# A nanobody against Xenopus intestinal fatty acid-binding protein

The starting design was a nanobody of 118 residues, modelled against a helix and neighbouring loops of the intestinal fatty acid-binding protein of Xenopus. All structures and outcomes here were computed, so each gain or loss in binding is a prediction and not a measurement.

Target sequence: MAFDGTWKVDRSENYEKFMEVMGVNIVKRKLGAHDNLKVIIQQDGNNFTVKESSTFRNIEIKFTLAQPFEYSLADGTELNGAWFLQDNQLLGTFTRKDNGKVLQTTRQIIGDELVQTYEYEGTESKRIFKRG

Starting nanobody: QVQLQESGGGLVQAGGSLRLSCAGSGRTPRIYAMAWFRQAPGKEREFVSSIFWRYGRPVYRDSVKGRFTIARDNAANAVYLQMNSLKPEDTAVYYCAADFDADDDAYWGQGTQVTVSS

Co-folded model of the target and the binder:
Amino acid sequence: MAFDGTWKVDRSENYEKFMEVMGVNIVKRKLGAHDNLKVIIQQDGNNFTVKESSTFRNIEIKFTLAQPFEYSLADGTELNGAWFLQDNQLLGTFTRKDNGKVLQTTRQIIGDELVQTYEYEGTESKRIFKRG
Amino acid sequence: QVQLQESGGGLVQAGGSLRLSCAGSGRTPRIYAMAWFRQAPGKEREFVSSIFWRYGRPVYRDSVKGRFTIARDNAANAVYLQMNSLKPEDTAVYYCAADFDADDDAYWGQGTQVTVSS
Repeated sequence: MAFDGTWKVDRSENYEKFMEVMGVNIVKRKLGAHDNLKVIIQQDGNNFTVKESSTFRNIEIKFTLAQPFEYSLADGTELNGAWFLQDNQLLGTFTRKDNGKVLQTTRQIIGDELVQTYEYEGTESKRIFKRG
Repeated sequence: QVQLQESGGGLVQAGGSLRLSCAGSGRTPRIYAMAWFRQAPGKEREFVSSIFWRYGRPVYRDSVKGRFTIARDNAANAVYLQMNSLKPEDTAVYYCAADFDADDDAYWGQGTQVTVSS
């Protein structure tokens, strides 16, 4: 499937500002900004398994498209939401449990790169991954 | 309120080494991460290195990679910064910072002066 494989973060745009708007403290922001995040994605029909390896943690996330699930960001922010697949793009909409505000995120293959976007409270960010 | 204490700063010639230490008070909360920042006169405080406490994974700014090593001591609730091959541009006040599980705010030490002479 198009998203399947091992992806390593190559570069980010506006990510530290995004984390600041999300309320992440400066110690965590610096950890995140210099993180060598790796994700391994496996898709089987509507079921995804995503393994994340980062400075913060090694976790495995399983979700089914269109089915809500709970997810904790590395800084401890608790989210509830779902992923959807439209036009070969993963679209994620997640609500923060602590304040009810919405994080919107996407994953898309552009060329040979996985581009993940984030939008929160008017701030946009990108993290761009290469196959590794 | 938690208090961080840095030590190990001083005057050293270029090419030399220093080891900085930072520890919290004896009743510190559970540590999530600790970090070193530095500030030269007239400049903004800049990130040097950090360590995520659970896995011990370090992160370094590019200009110190290969020269500086951050390490943790779980038993002492302390973090260390071994600084080798020091350069005059490393001259700054070095600050310890901590992120504790029970609190969303970063906590700062008072700083320790590092001066590298040419």

Residues are numbered sequentially along each chain, without an antibody numbering scheme. The nanobody's framework residues Phe37, Phe47 and Trp108 lay against Ile26, Lys30 and His34 of the target helix. In CDR1, Tyr32 and Ala35 met target Lys28 and Val27. CDR2 covered target Leu31 and the stretch from Ser54 to Arg57. In CDR3, Asp99 formed a salt bridge with target Lys28 and a hydrogen bond with target Asn25.

Each design was made from, and compared with, the best one so far, called the template. All changes were in the nanobody.

## The CDR2 and CDR3 loops

The first design changed Phe52 to Leu in CDR2, and predicted binding was stronger. The phenylalanine had rested against target Thr55 and Phe56, whereas the leucine kept only Thr55. A lost contact does not explain a gain, although a smaller, more flexible hydrophobic side chain may have fitted more easily beside this loop. Leu52 entered the template.

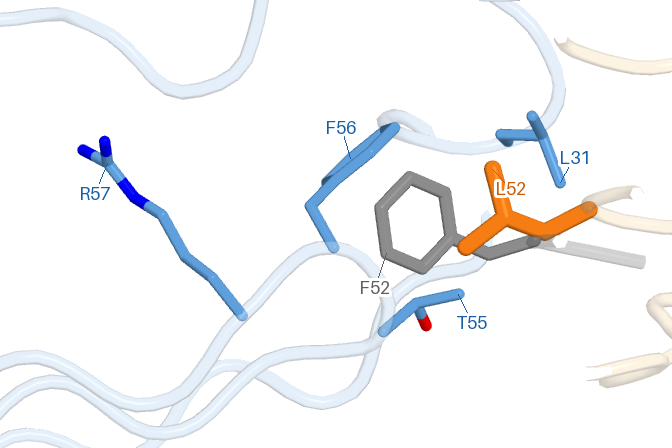
Phe52 to Leu beside target Leu31, Thr55, Phe56 and Arg57, with the old side chain gray, the new one orange and target residues blue. These views use one predicted model apiece and draw its polar contacts as dashes; only those that persist from model to model count as bonds in the text.

Changing Asp104 to Pro in CDR3 was predicted to be tolerated. Both residues hydrogen-bonded to target Asn25 through their backbone, which suggests that the acidic side chain contributed little. The template kept Asp104.

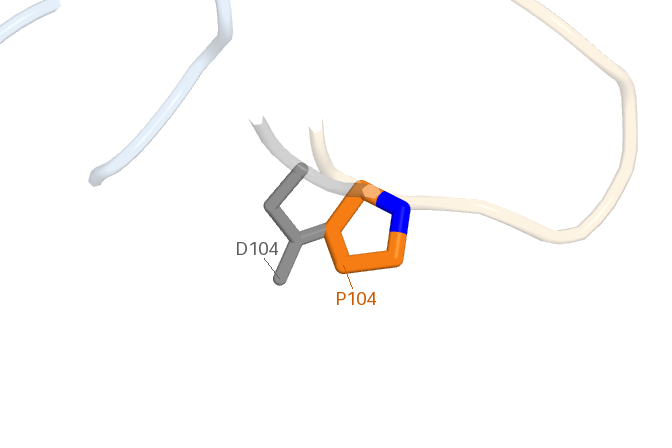
Asp104 to Pro, with no target residue close enough to be drawn.

## The face over the target helix

Ala33 to Gly in CDR1, together with Ser50 to Val in CDR2, was predicted to be advantageous. In the template, Ser50 had only grazed target Leu31, but valine settled against both Leu31 and Lys30. A branched hydrocarbon suits a leucine and the aliphatic stem of a lysine better than a hydroxyl does. Ala33 had brushed target Val27 and Leu31, and glycine brushed only Val27. Nearby, the nanobody's Tyr32 reached target Leu31 and Ala106 reached Asn25, while Ala35 left Val27. This design could not apportion the credit, and both changes were carried forward.

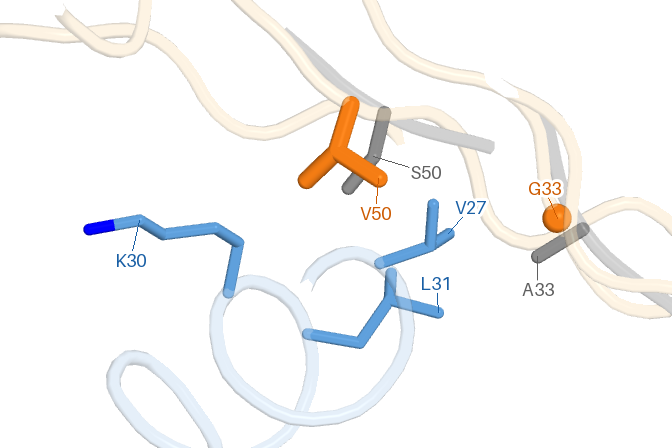
Ser50 to Val and Ala33 to Gly, with target Val27, Lys30 and Leu31.

The next design combined Val59 to Ile in CDR2 with Asp104 to Asn, and predicted binding stayed about level. The longer isoleucine retained target His34 and added Leu31. Asn104 bonded to the backbone of target Gly23 in place of the earlier bond to Asn25, and the nanobody's Ala106 also lost Asn25. Gains and losses may have cancelled, and neither change was kept.

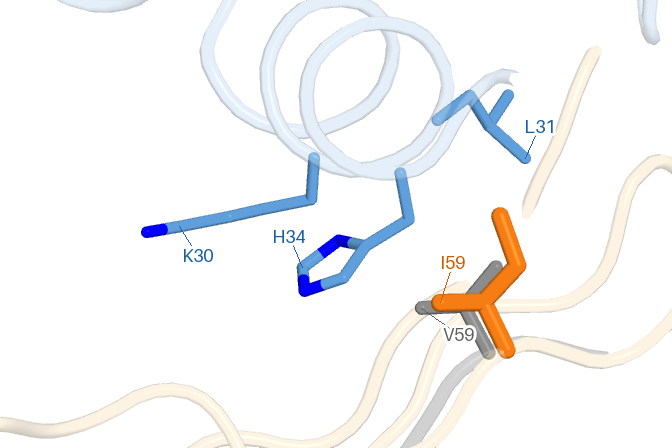
Val59 to Ile, with target Lys30, Leu31 and His34.

Predicted binding was stronger when Tyr32 was changed to Asn in CDR1. The tyrosine had lain across Lys28 and Leu31 of the target helix, while the smaller asparagine met target Phe56. CDR2 engaged further as well: Leu52 reached target Asp35, and Arg54 lay against target Thr55 and hydrogen-bonded to the backbone of Ser54. In exchange, Phe37 and Val50 lost target Lys30, and Asp99 lost its packing against Asn25. Removing the bulky ring probably let the nanobody settle toward the target's Thr55 loop. This design became the template.

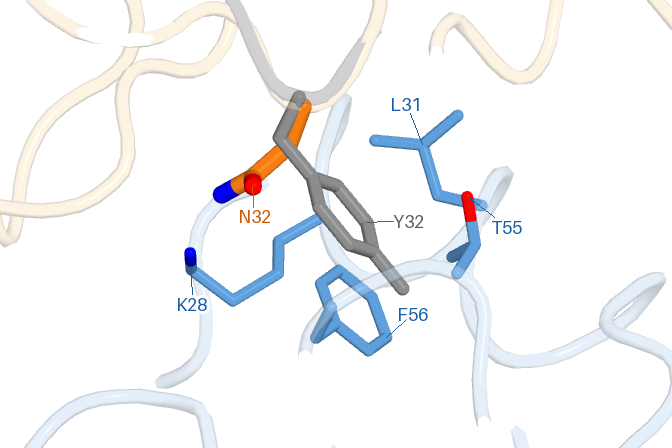
Tyr32 to Asn, with the old binder laid onto the new pose, beside target Lys28, Leu31, Thr55 and Phe56.

## The tip of CDR2

Arg54 to Glu with Tyr55 to Lys was predicted to be damaging. In the template, both residues hydrogen-bonded to the backbone of target Ser54 and pressed against Thr55. The arginine also bonded to target Asn58, and the tyrosine to the Thr55 backbone. Glutamate, which is shorter than arginine and cannot donate such bonds, made no lasting contact, and lysine only skimmed Ser54 and Thr55. The nanobody's Asn32, Leu52 and Asp99 lost target Phe56, Asp35 and Leu31, respectively, although Ala35 and Val50 regained the helix. The pair was discarded.

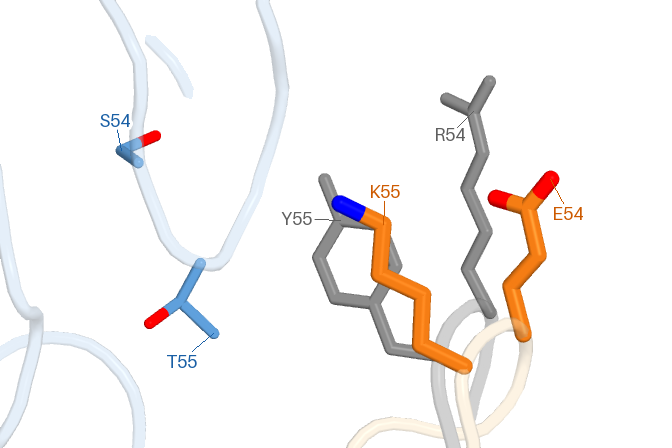
Tyr55 to Lys and Arg54 to Glu, with the old binder laid onto the new pose, beside target Ser54 and Thr55.

With Tyr55 to Lys alone, predicted binding was much weaker. The lysine held nothing consistently, Arg54 lost its bond to the target Ser54 backbone, and Asn32 and Leu52 again lost Phe56 and Asp35. In this setting, a rigid ring with a hydroxyl seemed to steady the loop in a way that a flexible chain did not. The contacts do not explain why the single change fared worse than the preceding pair. Tyr55 stayed.

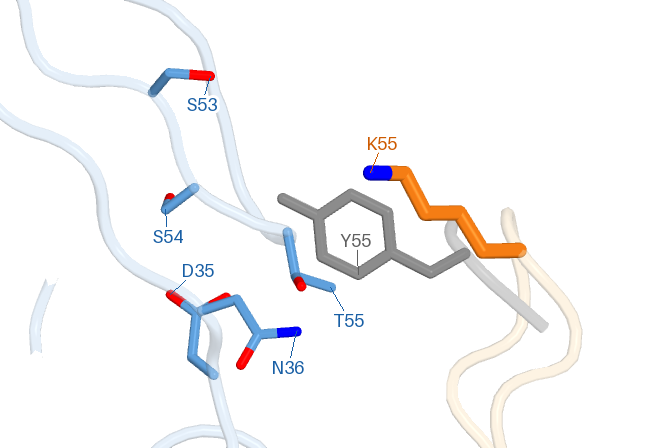
Tyr55 to Lys, with target Asp35, Asn36, Ser53, Ser54 and Thr55.

## CDR3 and the bases of the other loops

A design carrying Ile51 to Ser in CDR2 and Ala106 to Val in CDR3 was predicted to be severely damaging. Position 51 was marginal to target Leu31 with either residue, and valine met target Asn25 and Val27 as alanine had. Elsewhere, Arg54, Arg57 and Asp99 lost hydrogen bonds to target Ser54, His34 and Asn25, respectively. New contacts from Phe37 to target Val27 and from the Asp103 backbone to target Lys28 did not compensate. Serine may have loosened the nanobody's core, or valine may have crowded the helix, but the two effects were not separated. Neither change was retained.

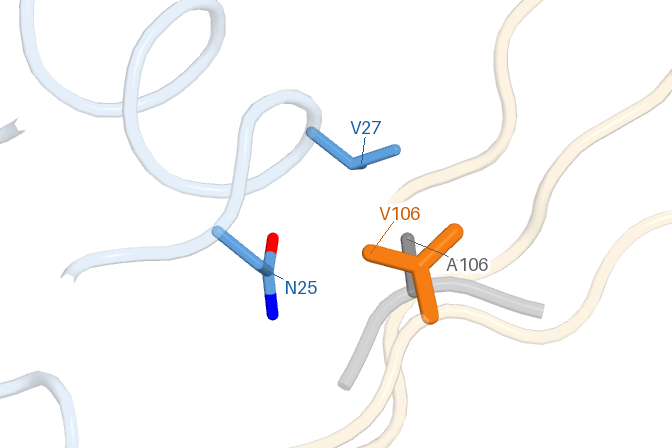
Ala106 to Val, with target Asn25 and Val27.

Phe100 to Tyr in CDR3 left predicted binding essentially unchanged. Either ring made only glancing contact with target Lys28, so the added hydroxyl apparently had little to engage. The nanobody's Tyr55 lost its packing against target Ser54 at no evident cost. The template kept Phe100.

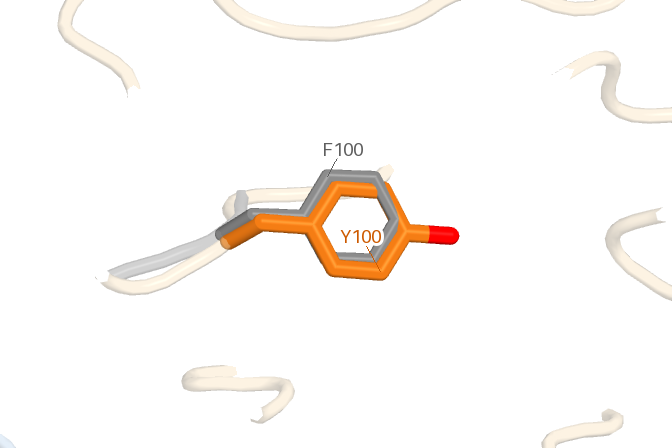
Phe100 to Tyr, with no target residue close enough to be drawn.

Asp103 to Val and Asp104 to Glu, made together in CDR3, were predicted to be tolerated. Position 103 remained at the fringe of target Asn25 and Lys28, and Glu104 preserved the backbone bond to Asn25, although Leu52 lost target Asp35. Neither side chain seemed to do much at the interface, and the template was left as it was.

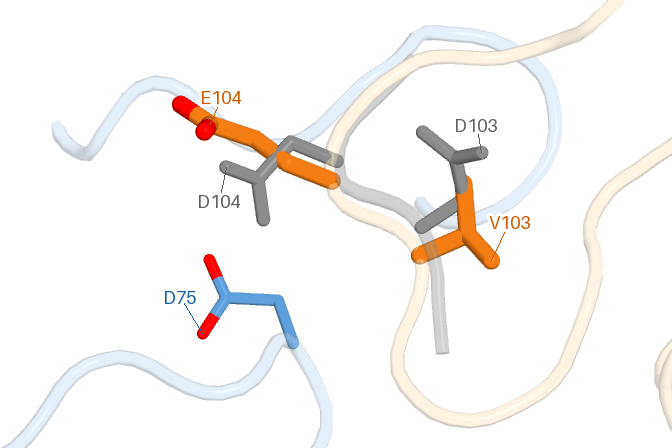
Asp104 to Glu and Asp103 to Val, with target Asp75.

Changing Gly33 back to Ala gave weaker predicted binding. Both residues only brushed target Val27 and Leu31, yet the nanobody shifted. Ala35 and Phe37 gained contacts on the helix, while Asn32, Leu52 and Arg54 lost their respective links to target Phe56, Asp35 and the Ser54 backbone. This change isolated the value of glycine in the template, which kept it. Even a methyl group here may have obstructed the close approach or altered the shape of CDR1.

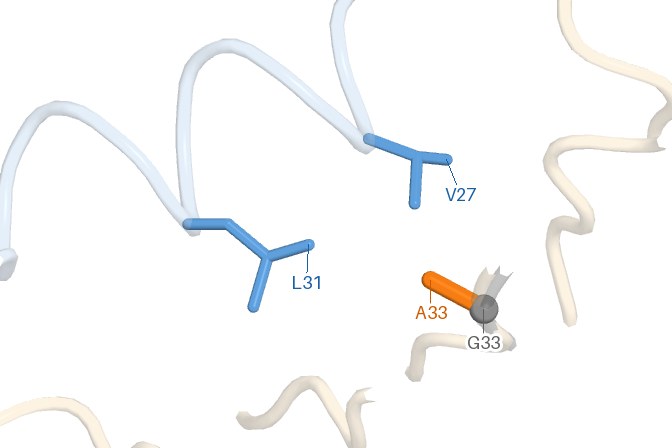
Gly33 to Ala, with the old binder laid onto the new pose, beside target Val27 and Leu31.

## The contacts around target Ser54 and Asn25

Arg54 to Gly was predicted to be highly damaging. Glycine replaced none of the arginine's contacts with target Ser54, Thr55 and Asn58. The neighbouring Tyr55 lost its bond to the Ser54 backbone, and Asn32 and Leu52 came away from target Phe56 and Asp35. Val50 regained target Lys30, but the loop contacts appeared to matter more. The change was dropped.

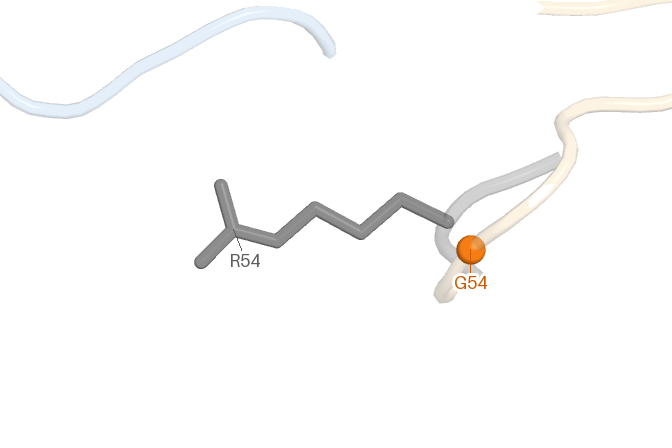
Arg54 to Gly, with the old binder laid onto the new pose and no target residue close enough to be drawn.

Predicted binding was far weaker after Asp99 to Pro and Ala106 to Gly in CDR3. No reliable placement of the nanobody emerged, so its new contacts could not be read. Asp99 had paired with target Lys28, bonded to Asn25 and lain against Val27 and Leu31, while Ala106 had met Asn25 and Val27. Proline removed the charge and restricted the backbone, and glycine removed a packing methyl group. Either could have been responsible, and both were set aside.

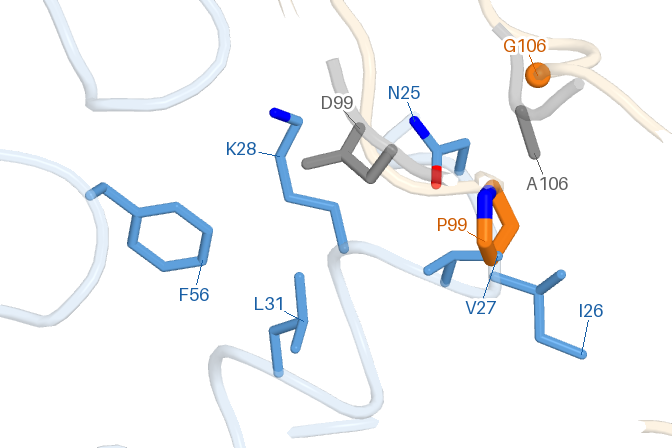
Asp99 to Pro and Ala106 to Gly, with the variant laid onto the earlier design's pose, beside target Asn25, Ile26, Val27, Lys28, Leu31 and Phe56.

Arg54 to Ala weakened predicted binding. Alanine made none of the arginine's contacts, Tyr55 again lost its bond to the target Ser54 backbone, and Ala106 lost target Val27. The penalty was smaller than with glycine, perhaps because alanine left the loop less flexible. Together, the replacements suggested that this position needed arginine's reach and hydrogen-bond donors, and Arg54 remained.

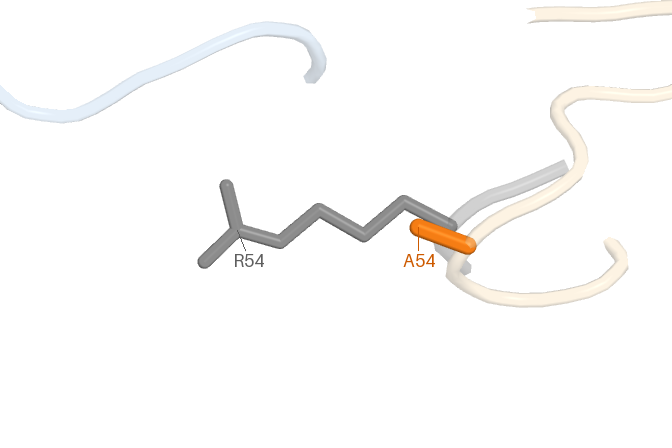
Arg54 to Ala, with the old binder laid onto the new pose and no target residue close enough to be drawn.

Trp53 to Ser combined with Tyr55 to Gln in CDR2 was predicted to be very damaging. Serine lost the tryptophan's light contact with target Thr55. Glutamine only grazed Thr55 and reproduced none of the tyrosine's backbone bonds. Asn32, Leu52 and Arg54 once more lost their links to target Phe56, Asp35 and Ser54. The pattern resembled that of Tyr55 to Lys, but the tryptophan may also have supported the loop. The pair was not adopted.

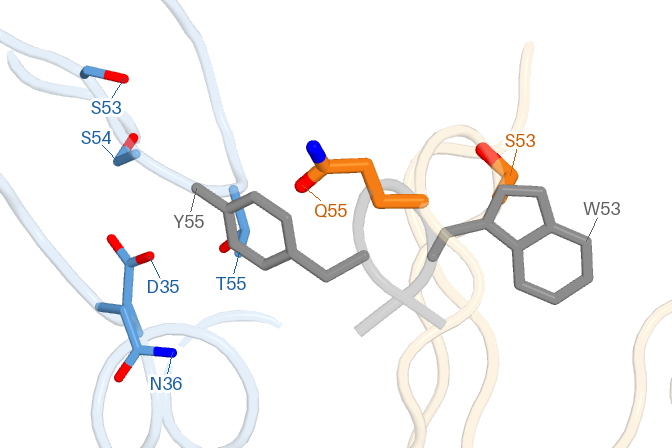
Tyr55 to Gln and Trp53 to Ser, with target Asp35, Asn36, Ser53, Ser54 and Thr55.

When Tyr55 to Lys was paired with Asp104 to Pro, the combination was predicted to be tolerated. Lysine again found no stable partner, and proline kept the backbone bond to target Asn25. Arg54 lost its packing against target Thr55 and Ala106 lost Val27, but the links from Asn32, Leu52 and Arg54 to target Phe56, Asp35 and Ser54 survived. The contacts do not show how a distant proline could offset the lysine. The cost of losing Tyr55 therefore seemed to depend on whether the surrounding interface held. The template was unchanged.

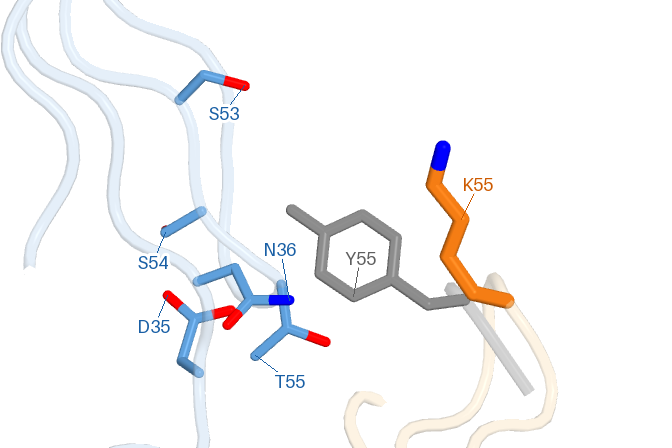
Tyr55 to Lys, with target Asp35, Asn36, Ser53, Ser54 and Thr55.

## The whole interface

The best design carried Tyr32 to Asn, Ala33 to Gly, Ser50 to Val and Phe52 to Leu. Its predicted binding was far stronger than that of the starting design, and its interface was modelled with confidence.

Final nanobody: QVQLQESGGGLVQAGGSLRLSCAGSGRTPRINGMAWFRQAPGKEREFVSVILWRYGRPVYRDSVKGRFTIARDNAANAVYLQMNSLKPEDTAVYYCAADFDADDDAYWGQGTQVTVSS

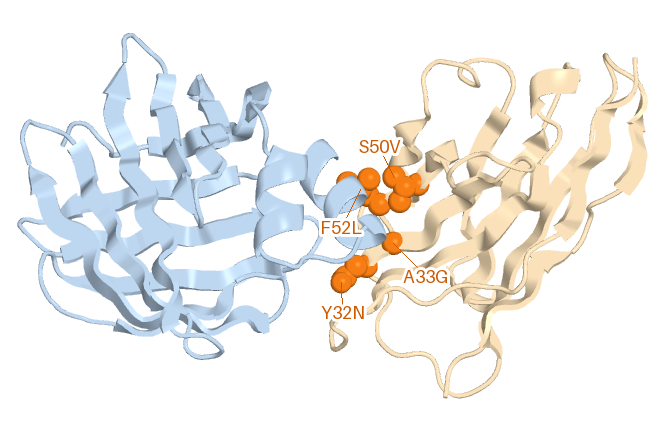
The final complex, with the target pale blue, the binder pale orange and the side chains that differ from the start as orange spheres.

The predictions favored a binder that held the target's helix and its Thr55 loop together. On the helix, hydrophobic side chains did most of the covering: Phe37 and Trp108 on target Ile26, Phe47 on Lys30, Val50 and Leu52 on Leu31, and Val59 on His34. The acidic Asp99 complemented target Lys28 and Asn25, with the small Ala106 alongside, although these two were only changed in combinations.

At the target loop, the predictions favored side chains able to reach and hydrogen-bond to exposed backbone. Arg54 was the clearest case, and Tyr55 was the safest residue tried beside it, while the nanobody's Arg30 bonded to the backbone of target Phe56. Less bulk was favored nearby, with Asn32, Gly33 and Leu52. Positions 100, 103 and 104 accepted the replacements tried.

The predictions argued against shortening Arg54, adding a side chain at position 33, or making the paired changes tried at positions 51 and 106 or 99 and 106. Above all, they disfavored trading the contacts around target Ser54 to Phe56 for more packing on the helix.